A binder to this site on Comamonas thioredoxin has to deal with two kinds of surface at once. Exposed aromatic and aliphatic side chains lie beside loops rich in aspartate and glutamate, so it must cover a greasy patch without stranding the neighbouring charges away from water. Every structure and binding effect described here comes from computation, and however reasonable it looks, none has been measured.

The target sequence is MNSDQAPVGVVCLCAAWCGVCRQYAPEFEALKARFPQVRFDWVDVEDEEEVVGDVDVETFPTLLIGQGSKALFLGPLLPQIKVLERLLTSLLAGESGGTAVSEEADALWQRVCKKWQ

The starting antibody Fv is VH: DVQLQESGPSLVKPSQTLSLTCSVTGDLIQYYIWSWIRKFPGNRLEYMGYVDMLGDTSYNPSLKSRISITRDTSKNQYYLDLNSVTTEDTATYYCANIFRGYWGQGTLVTVSA VL: DIVLTQSPATLSVTPGNSVSLSCRASQSVKNYLHWYQQKSHESPRLLIKYASRRQSGIPSRFRGRGRGTRFRLSINSVETEDFGMYFCQQKHRGQFTFGGGTKLEIK

This is the structural model for those sequences.
Amino acid sequence: MNSDQAPVGVVCLCAAWCGVCRQYAPEFEALKARFPQVRFDWVDVEDEEEVVGDVDVETFPTLLIGQGSKALFLGPLLPQIKVLERLLTSLLAGESGGTAVSEEADALWQRVCKKWQ
Amino acid sequence: DVQLQESGPSLVKPSQTLSLTCSVTGDLIQYYIWSWIRKFPGNRLEYMGYVDMLGDTSYNPSLKSRISITRDTSKNQYYLDLNSVTTEDTATYYCANIFRGYWGQGTLVTVSA
Amino acid sequence: DIVLTQSPATLSVTPGNSVSLSCRASQSVKNYLHWYQQKSHESPRLLIKYASRRQSGIPSRFRGRGRGTRFRLSINSVETEDFGMYFCQQKHRGQFTFGGGTKLEIK
Repeated sequence: MNSDQAPVGVVCLCAAWCGVCRQYAPEFEALKARFPQVRFDWVDVEDEEEVVGDVDVETFPTLLIGQGSKALFLGPLLPQIKVLERLLTSLLAGESGGTAVSEEADALWQRVCKKWQ
Repeated sequence: DVQLQESGPSLVKPSQTLSLTCSVTGDLIQYYIWSWIRKFPGNRLEYMGYVDMLGDTSYNPSLKSRISITRDTSKNQYYLDLNSVTTEDTATYYCANIFRGYWGQGTLVTVSA
Repeated sequence: DIVLTQSPATLSVTPGNSVSLSCRASQSVKNYLHWYQQKSHESPRLLIKYASRRQSGIPSRFRGRGRGTRFRLSINSVETEDFGMYFCQQKHRGQFTFGGGTKLEIK
């Protein structure tokens, strides 16, 4: 981490049984290589119940993006990786993700950060 | 404000194909998994299958040789085709997003000579 | 295949009394067990997600419990609008199945 800001993190919430998730995973990994300053994590909602908690993941992929103690985005994206790339680039530039950030999203982000410790 | 509405014939002859349409308003279908479920006389529910966010499908194995689920994102609709029907396919058919708990009103399809 | 077995098949109750409905899975579904109500001539209505999460607009007299293979839906102080069919449904590992249902009827 350089400067006085925590690194941005991106979490993909998915399920191994979902074919969309299996197709998305290699593109997500490839995107990770293009953003070495960003932490990427993949959370299977059926395998990591303690991280997901009471968050209702109704579709896939669902993305969580955060920085420091705050969530910046939680919501579904269309399964084309360019959609995530554009959102991530916008958030890194300091723009809003267009989604209201809830206490639920902040709590989920904090559980993810705890997992990373 | 999400609504699902089934449409199609209420009577189908044995050996024909049962074809239904689900029209969705209030959501874009490309974001979610969309299902077909049917209820037999006697109140038993059967999950039939779904179409996913890329248009790929997963079917109940008991129906796999006869079922096809497709979608048209430009019309915000998805479809059920059930081939080679018999009187045992008489049921009320529902379209649904079972992750969000949204269901159509259901349409009774009777298979009779 | 994951089979859901609901019991009893029919439950007769006087309004004001409390009931408990059972759903048993043939193998673990973790907490991916959901409860629906279906009244005559209506579509199924989602009551409970993830074994215990009551949905918006569902009265607090409905409570879900369980994990793994054994689940219950409780209805405290049954009201006349509660009569109808109750189904459990599971979504674990993308294999979606319904239980056979419990009919709740007036005694």

Numbering runs sequentially along each chain. Antibody residues carry VH or VL, and all others belong to the target. Each step mutates the template, meaning the best design so far.

The first step is VH Y32G, in CDR-H1, where the tyrosine rests against T59. The variant ranks far worse, and no reliable binding pose emerges. Glycine removes the ring and loosens the backbone, either of which could unsettle this loop.

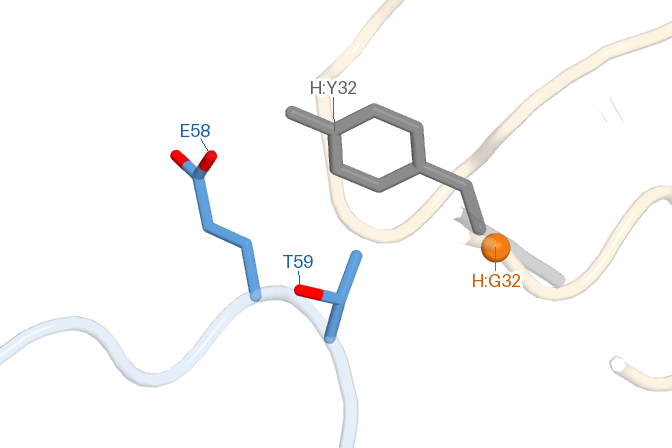
VH Y32G is shown near target E58 and T59, with the old side chain in gray, the new in orange and the target's residues in blue. The close-ups each come from a single predicted structure, whose polar contacts are dashed; the text goes by what most predictions agree on, which may be fewer bonds.

Next comes VL R53N, in CDR-L2. The arginine lies along D54 and hydrogen-bonds to its backbone. The mutation is predicted to diminish binding sharply, leaving the placement of the antibody uncertain. Asparagine probably lacks the reach and positive charge that suit this acidic loop.

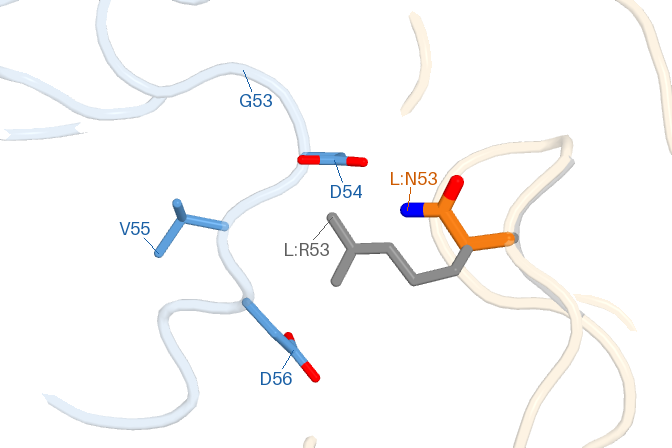
VL R53N is shown with target G53, D54, V55 and D56.

VH Q30A shortens a CDR-H1 side chain that leans on L78, while VH G101A changes a CDR-H3 residue with no lasting target contact. The modelled interface improves, and the pair enters the template. VH A30 only grazes L78, and VH A101 stays clear. Elsewhere, salt bridges form from VL K30 to E49 and from VL R53 to D54, while VL K49 loses its bridge to E58. The alanines may help indirectly through loop shape, but their contributions cannot be separated.

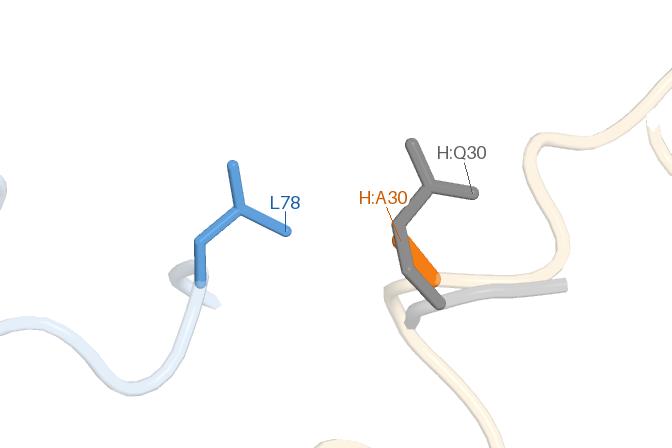
VH Q30A is shown beside target L78.

The following step combines VH Y32N, at the T59 contact, with VL Y32L in CDR-L1, where the tyrosine touches E46 and hydrogen-bonds to the V45 backbone. Predicted binding falls steeply, and the complex cannot be modelled with confidence. Both rings are gone and leucine offers no side-chain hydrogen bond, so either loss could be responsible.

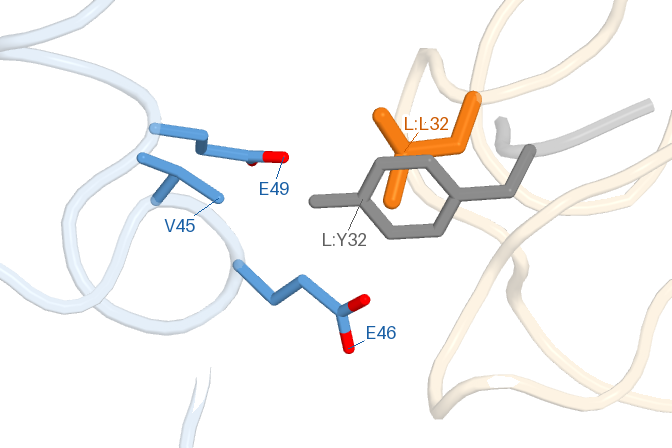
VL Y32L is shown with target V45, E46 and E49.

VH Y32S changes the residue against T59 again, now alongside VL G94F at a CDR-L3 glycine that just brushes W17. This design ranks far worse and finds no dependable pose. Phenylalanine may crowd the tryptophan, though the glycine result suggests that losing VH Y32 could be enough.

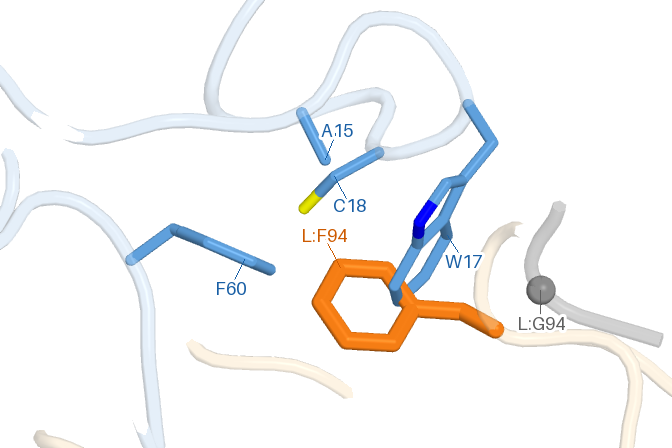
VL G94F, overlaid on the earlier design's pose, is shown with target A15, W17, C18 and F60.

Three tyrosines arrive together in VH D52Y, VH L54Y and VH F99Y. In CDR-H2, the aspartate touches V20 and the leucine spans V20, Q23 and P79. The CDR-H3 phenylalanine meets W17 and E58. The modelled interface deteriorates badly. VH Y52 does reach C18 and bond to the F60 backbone, VH Y54 keeps P79 and bonds to Q80, and VH Y99 retains the old partners. However, VH Y31 loses P76, L77 and its backbone hydrogen bond to T59. The added bulk seems to win new contacts by displacing established ones.

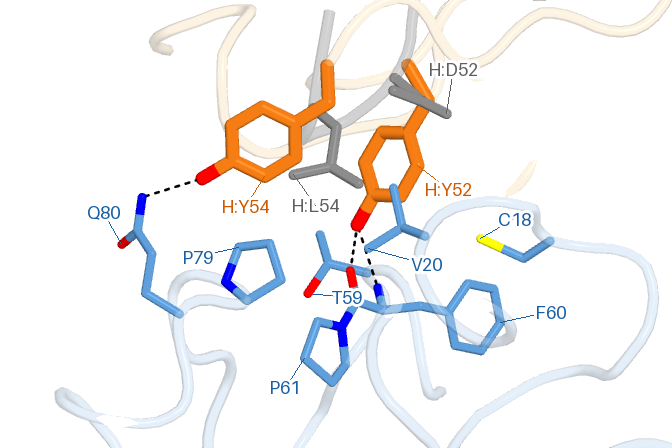
VH L54Y and VH D52Y are shown with target C18, V20, F60, P79 and Q80.

VH I33F stands alone, replacing a CDR-H1 isoleucine that touches W17. It is predicted to boost binding and is carried forward. The phenylalanine contacts W17, C18 and F60, although VL F96 loses touch with W17. A broad, flat ring apparently fills this hydrophobic corner better than a short branched chain.

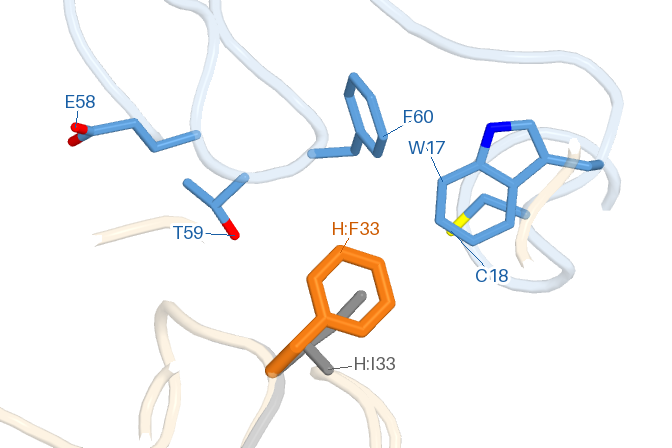
VH I33F is shown with target W17, C18 and F60.

The next step makes VH F33L at that corner, plus VH Y50H in CDR-H2 and VL G94I, both at residues that only skim W17. The result ranks far worse, with no trustworthy pose. Three simultaneous changes around one tryptophan plausibly spoil its fit, but none can be singled out.

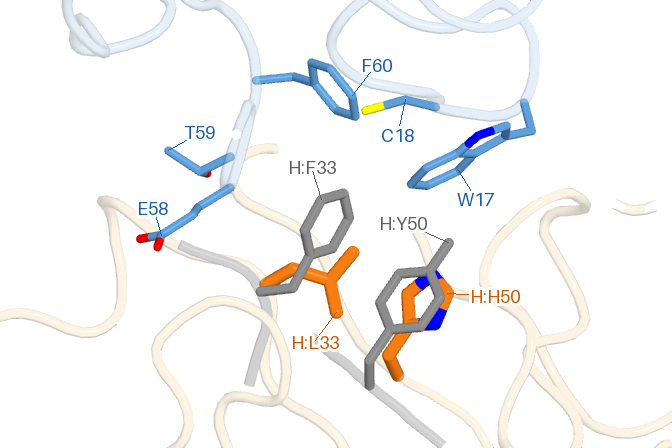
VH F33L and VH Y50H are shown with target W17, C18 and F60.

VH F33I puts isoleucine back in place of the ring contacting W17, C18 and F60. With it come VL Y32R, whose tyrosine now touches E46 and bonds to E49, and VL H92G, at a CDR-L3 histidine marginally in contact with E46. Predicted binding diminishes. VH I33 reaches only W17, VL R32 touches E46 and bonds to its backbone, and VL G92 remains peripheral. Giving up C18 and F60 is a likely cost, given the earlier single mutation.

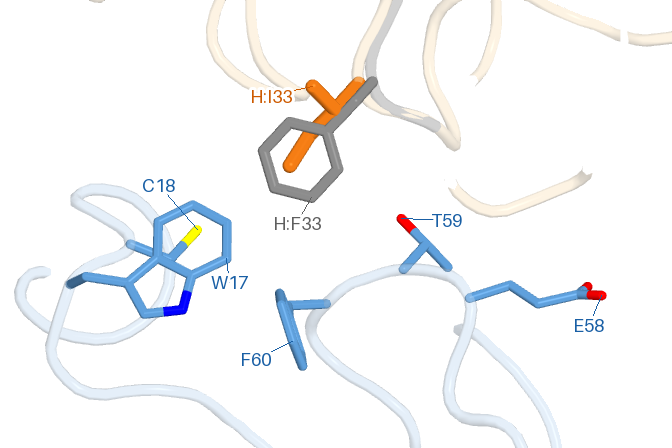
VH F33I is shown with target W17, C18 and F60.

VL Y32R, again replacing the tyrosine at E46 and E49, is now joined by VH Y32H beside T59 and VL G94P at the edge of W17. The modelled interface deteriorates severely. The arginine makes a salt bridge with E46 and bonds to the V45 and G53 backbones, and the proline meets W17. But the histidine scarcely reaches T59, VH Y31 loses P76 and L77, and VH D52 leaves V20. The VL gains apparently cannot compensate for a loosened VH.

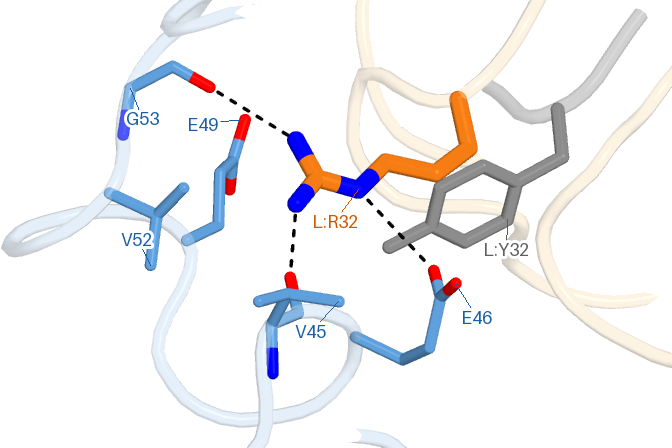
VL Y32R is shown with target V45, E46, E49 and G53.

VL K49R and VL Y50Q change two partners of D56, a framework lysine that forms a salt bridge and a CDR-L2 tyrosine that lies against it and hydrogen-bonds. The pair ranks far worse. Arginine preserves the bridge and VL R93 gains one to D47, but glutamine makes no sustained contact. That points to the missing tyrosine, although it is not tested alone.

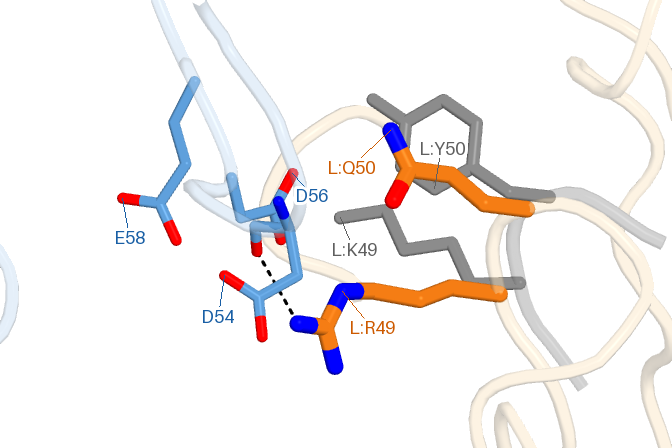
VL K49R and VL Y50Q are shown with target D54, D56 and E58.

VH D56L replaces a CDR-H2 aspartate that is only fleetingly in contact with Q23. The mutation is predicted to diminish binding. Leucine settles against G19 and Q23, and several neighbours gain contacts, while VH M53 loses V20. The contacts do not readily explain the outcome, though this spot may prefer a polar group.

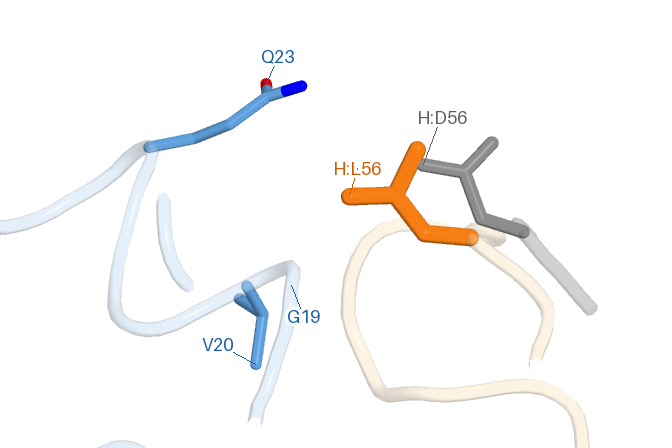
VH D56L is shown with target G19, V20 and Q23.

VH Y31P replaces the CDR-H1 tyrosine covering P76, L77 and L78, whose backbone bonds to T59. It is paired with VL K30I, at a CDR-L1 lysine bonded to the E46 backbone. Predicted binding drops heavily. Proline keeps the T59 bond but none of the hydrophobic cover, and isoleucine puts a nonpolar chain against E46 and E49. Both look like poor chemical matches.

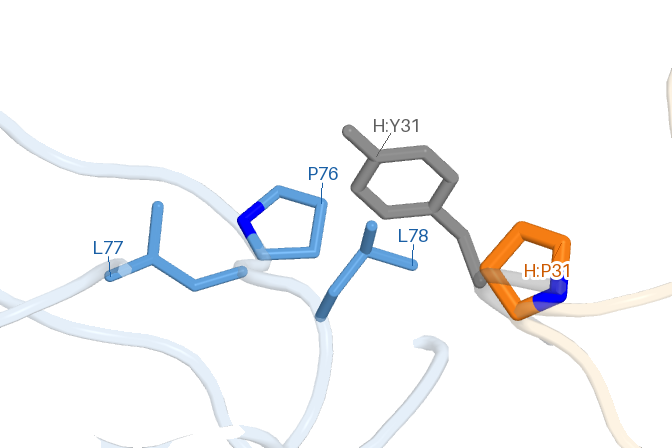
VH Y31P is shown with target P76, L77 and L78.

VH L28D, at a CDR-H1 position without persistent target contact, comes with VH M53P, whose CDR-H2 methionine touches V20, F60 and P79, and VL H92F at the fringe of E46. The combination ranks better and becomes the template. VH D28 stays off the target, VH P53 keeps only P79, and VL F92 now rests against E46. Meanwhile VH F33 adds T59, VH Y50 engages W17, and VH D52 bonds to the V20 backbone. A compact, rigid proline may let its neighbours settle closer, but the credit belongs to the set.

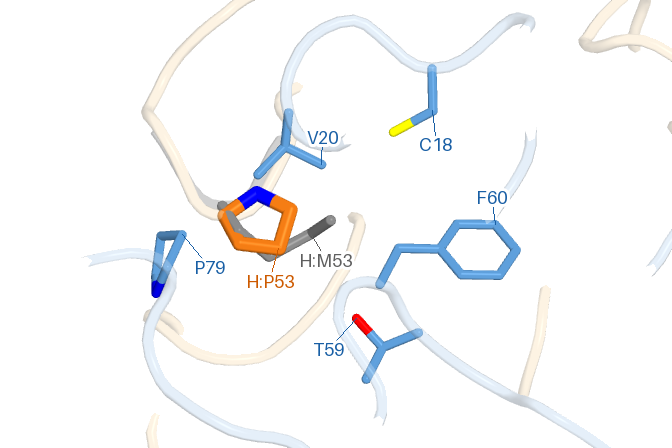
VH M53P is shown with target V20, F60 and P79.

Another step makes VH F33M at the ring touching W17, C18, T59 and F60, VH P53Q at the P79 contact, and VH D56N at an aspartate now bonded to Q23. The modelled interface deteriorates. Asparagine keeps that bond, and glutamine adds V20 and hydrogen bonds to T59 and the F60 backbone. Methionine, however, holds only W17, while VH Y50 loses W17 and VH D52 loses its backbone bond. The extra polar contacts probably do not repay the poorer packing.

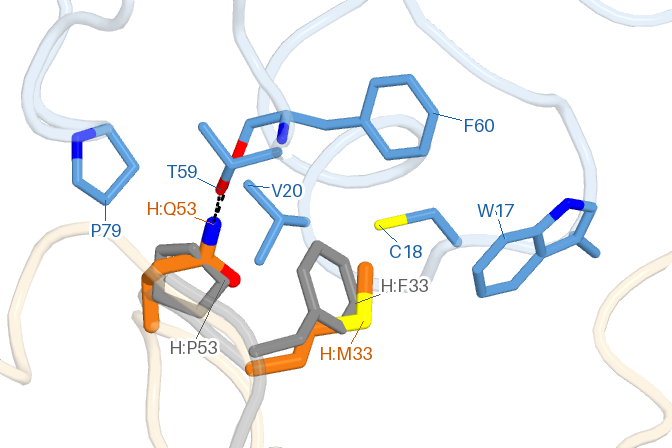
VH F33M and VH P53Q are shown with target W17, C18, V20, T59, F60 and P79.

The best design is therefore the template carrying VH L28D, Q30A, I33F, M53P and G101A with VL H92F. It ranks far better than the start, and its interface is predicted with confidence.

Its sequence is VH: DVQLQESGPSLVKPSQTLSLTCSVTGDDIAYYFWSWIRKFPGNRLEYMGYVDPLGDTSYNPSLKSRISITRDTSKNQYYLDLNSVTTEDTATYYCANIFRAYWGQGTLVTVSA VL: DIVLTQSPATLSVTPGNSVSLSCRASQSVKNYLHWYQQKSHESPRLLIKYASRRQSGIPSRFRGRGRGTRFRLSINSVETEDFGMYFCQQKFRGQFTFGGGTKLEIK

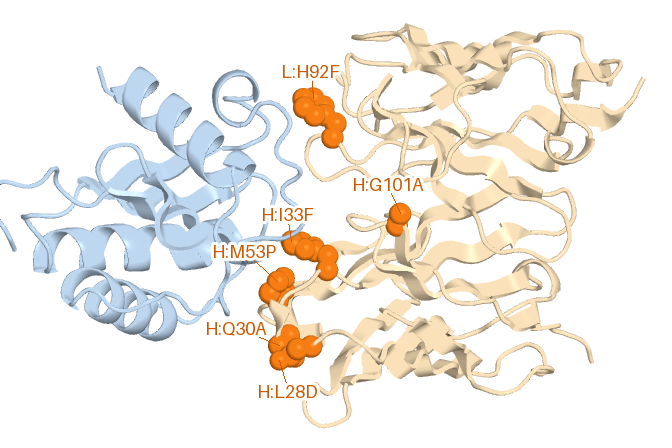
The final complex is shown with the target in pale blue, the binder in pale orange and the side chains that differ from the start as orange spheres.

On the hydrophobic side of this target, the predictions favor aromatic cover: phenylalanine at VH 33 against W17, C18 and F60, tyrosine at VH 31 across P76 to L78, and tyrosine at VH 32 beside T59. VH Y50, VH F99 and VL F96 complete the surroundings of W17, while VH P53 and VH L54 meet P79, with polar VH D52 and VH D56 bonding nearby.

On the acidic side, they favor long cationic side chains supported by tyrosines. VL K30 and VL R67 pair with E49, VL R53 with D54, VL K49 with D56 and VH R100 with E58, while VL Y32 and VL Y50 combine packing with hydrogen bonds. They argue against shrinking VH Y32, removing the charge and reach of VL R53, or putting leucine at VH 56. With less certainty, because these changes come in groups, they also discourage replacing the other interface tyrosines, giving up the ring at VH 33, substituting VL G94 and crowding CDR-H2 with large rings.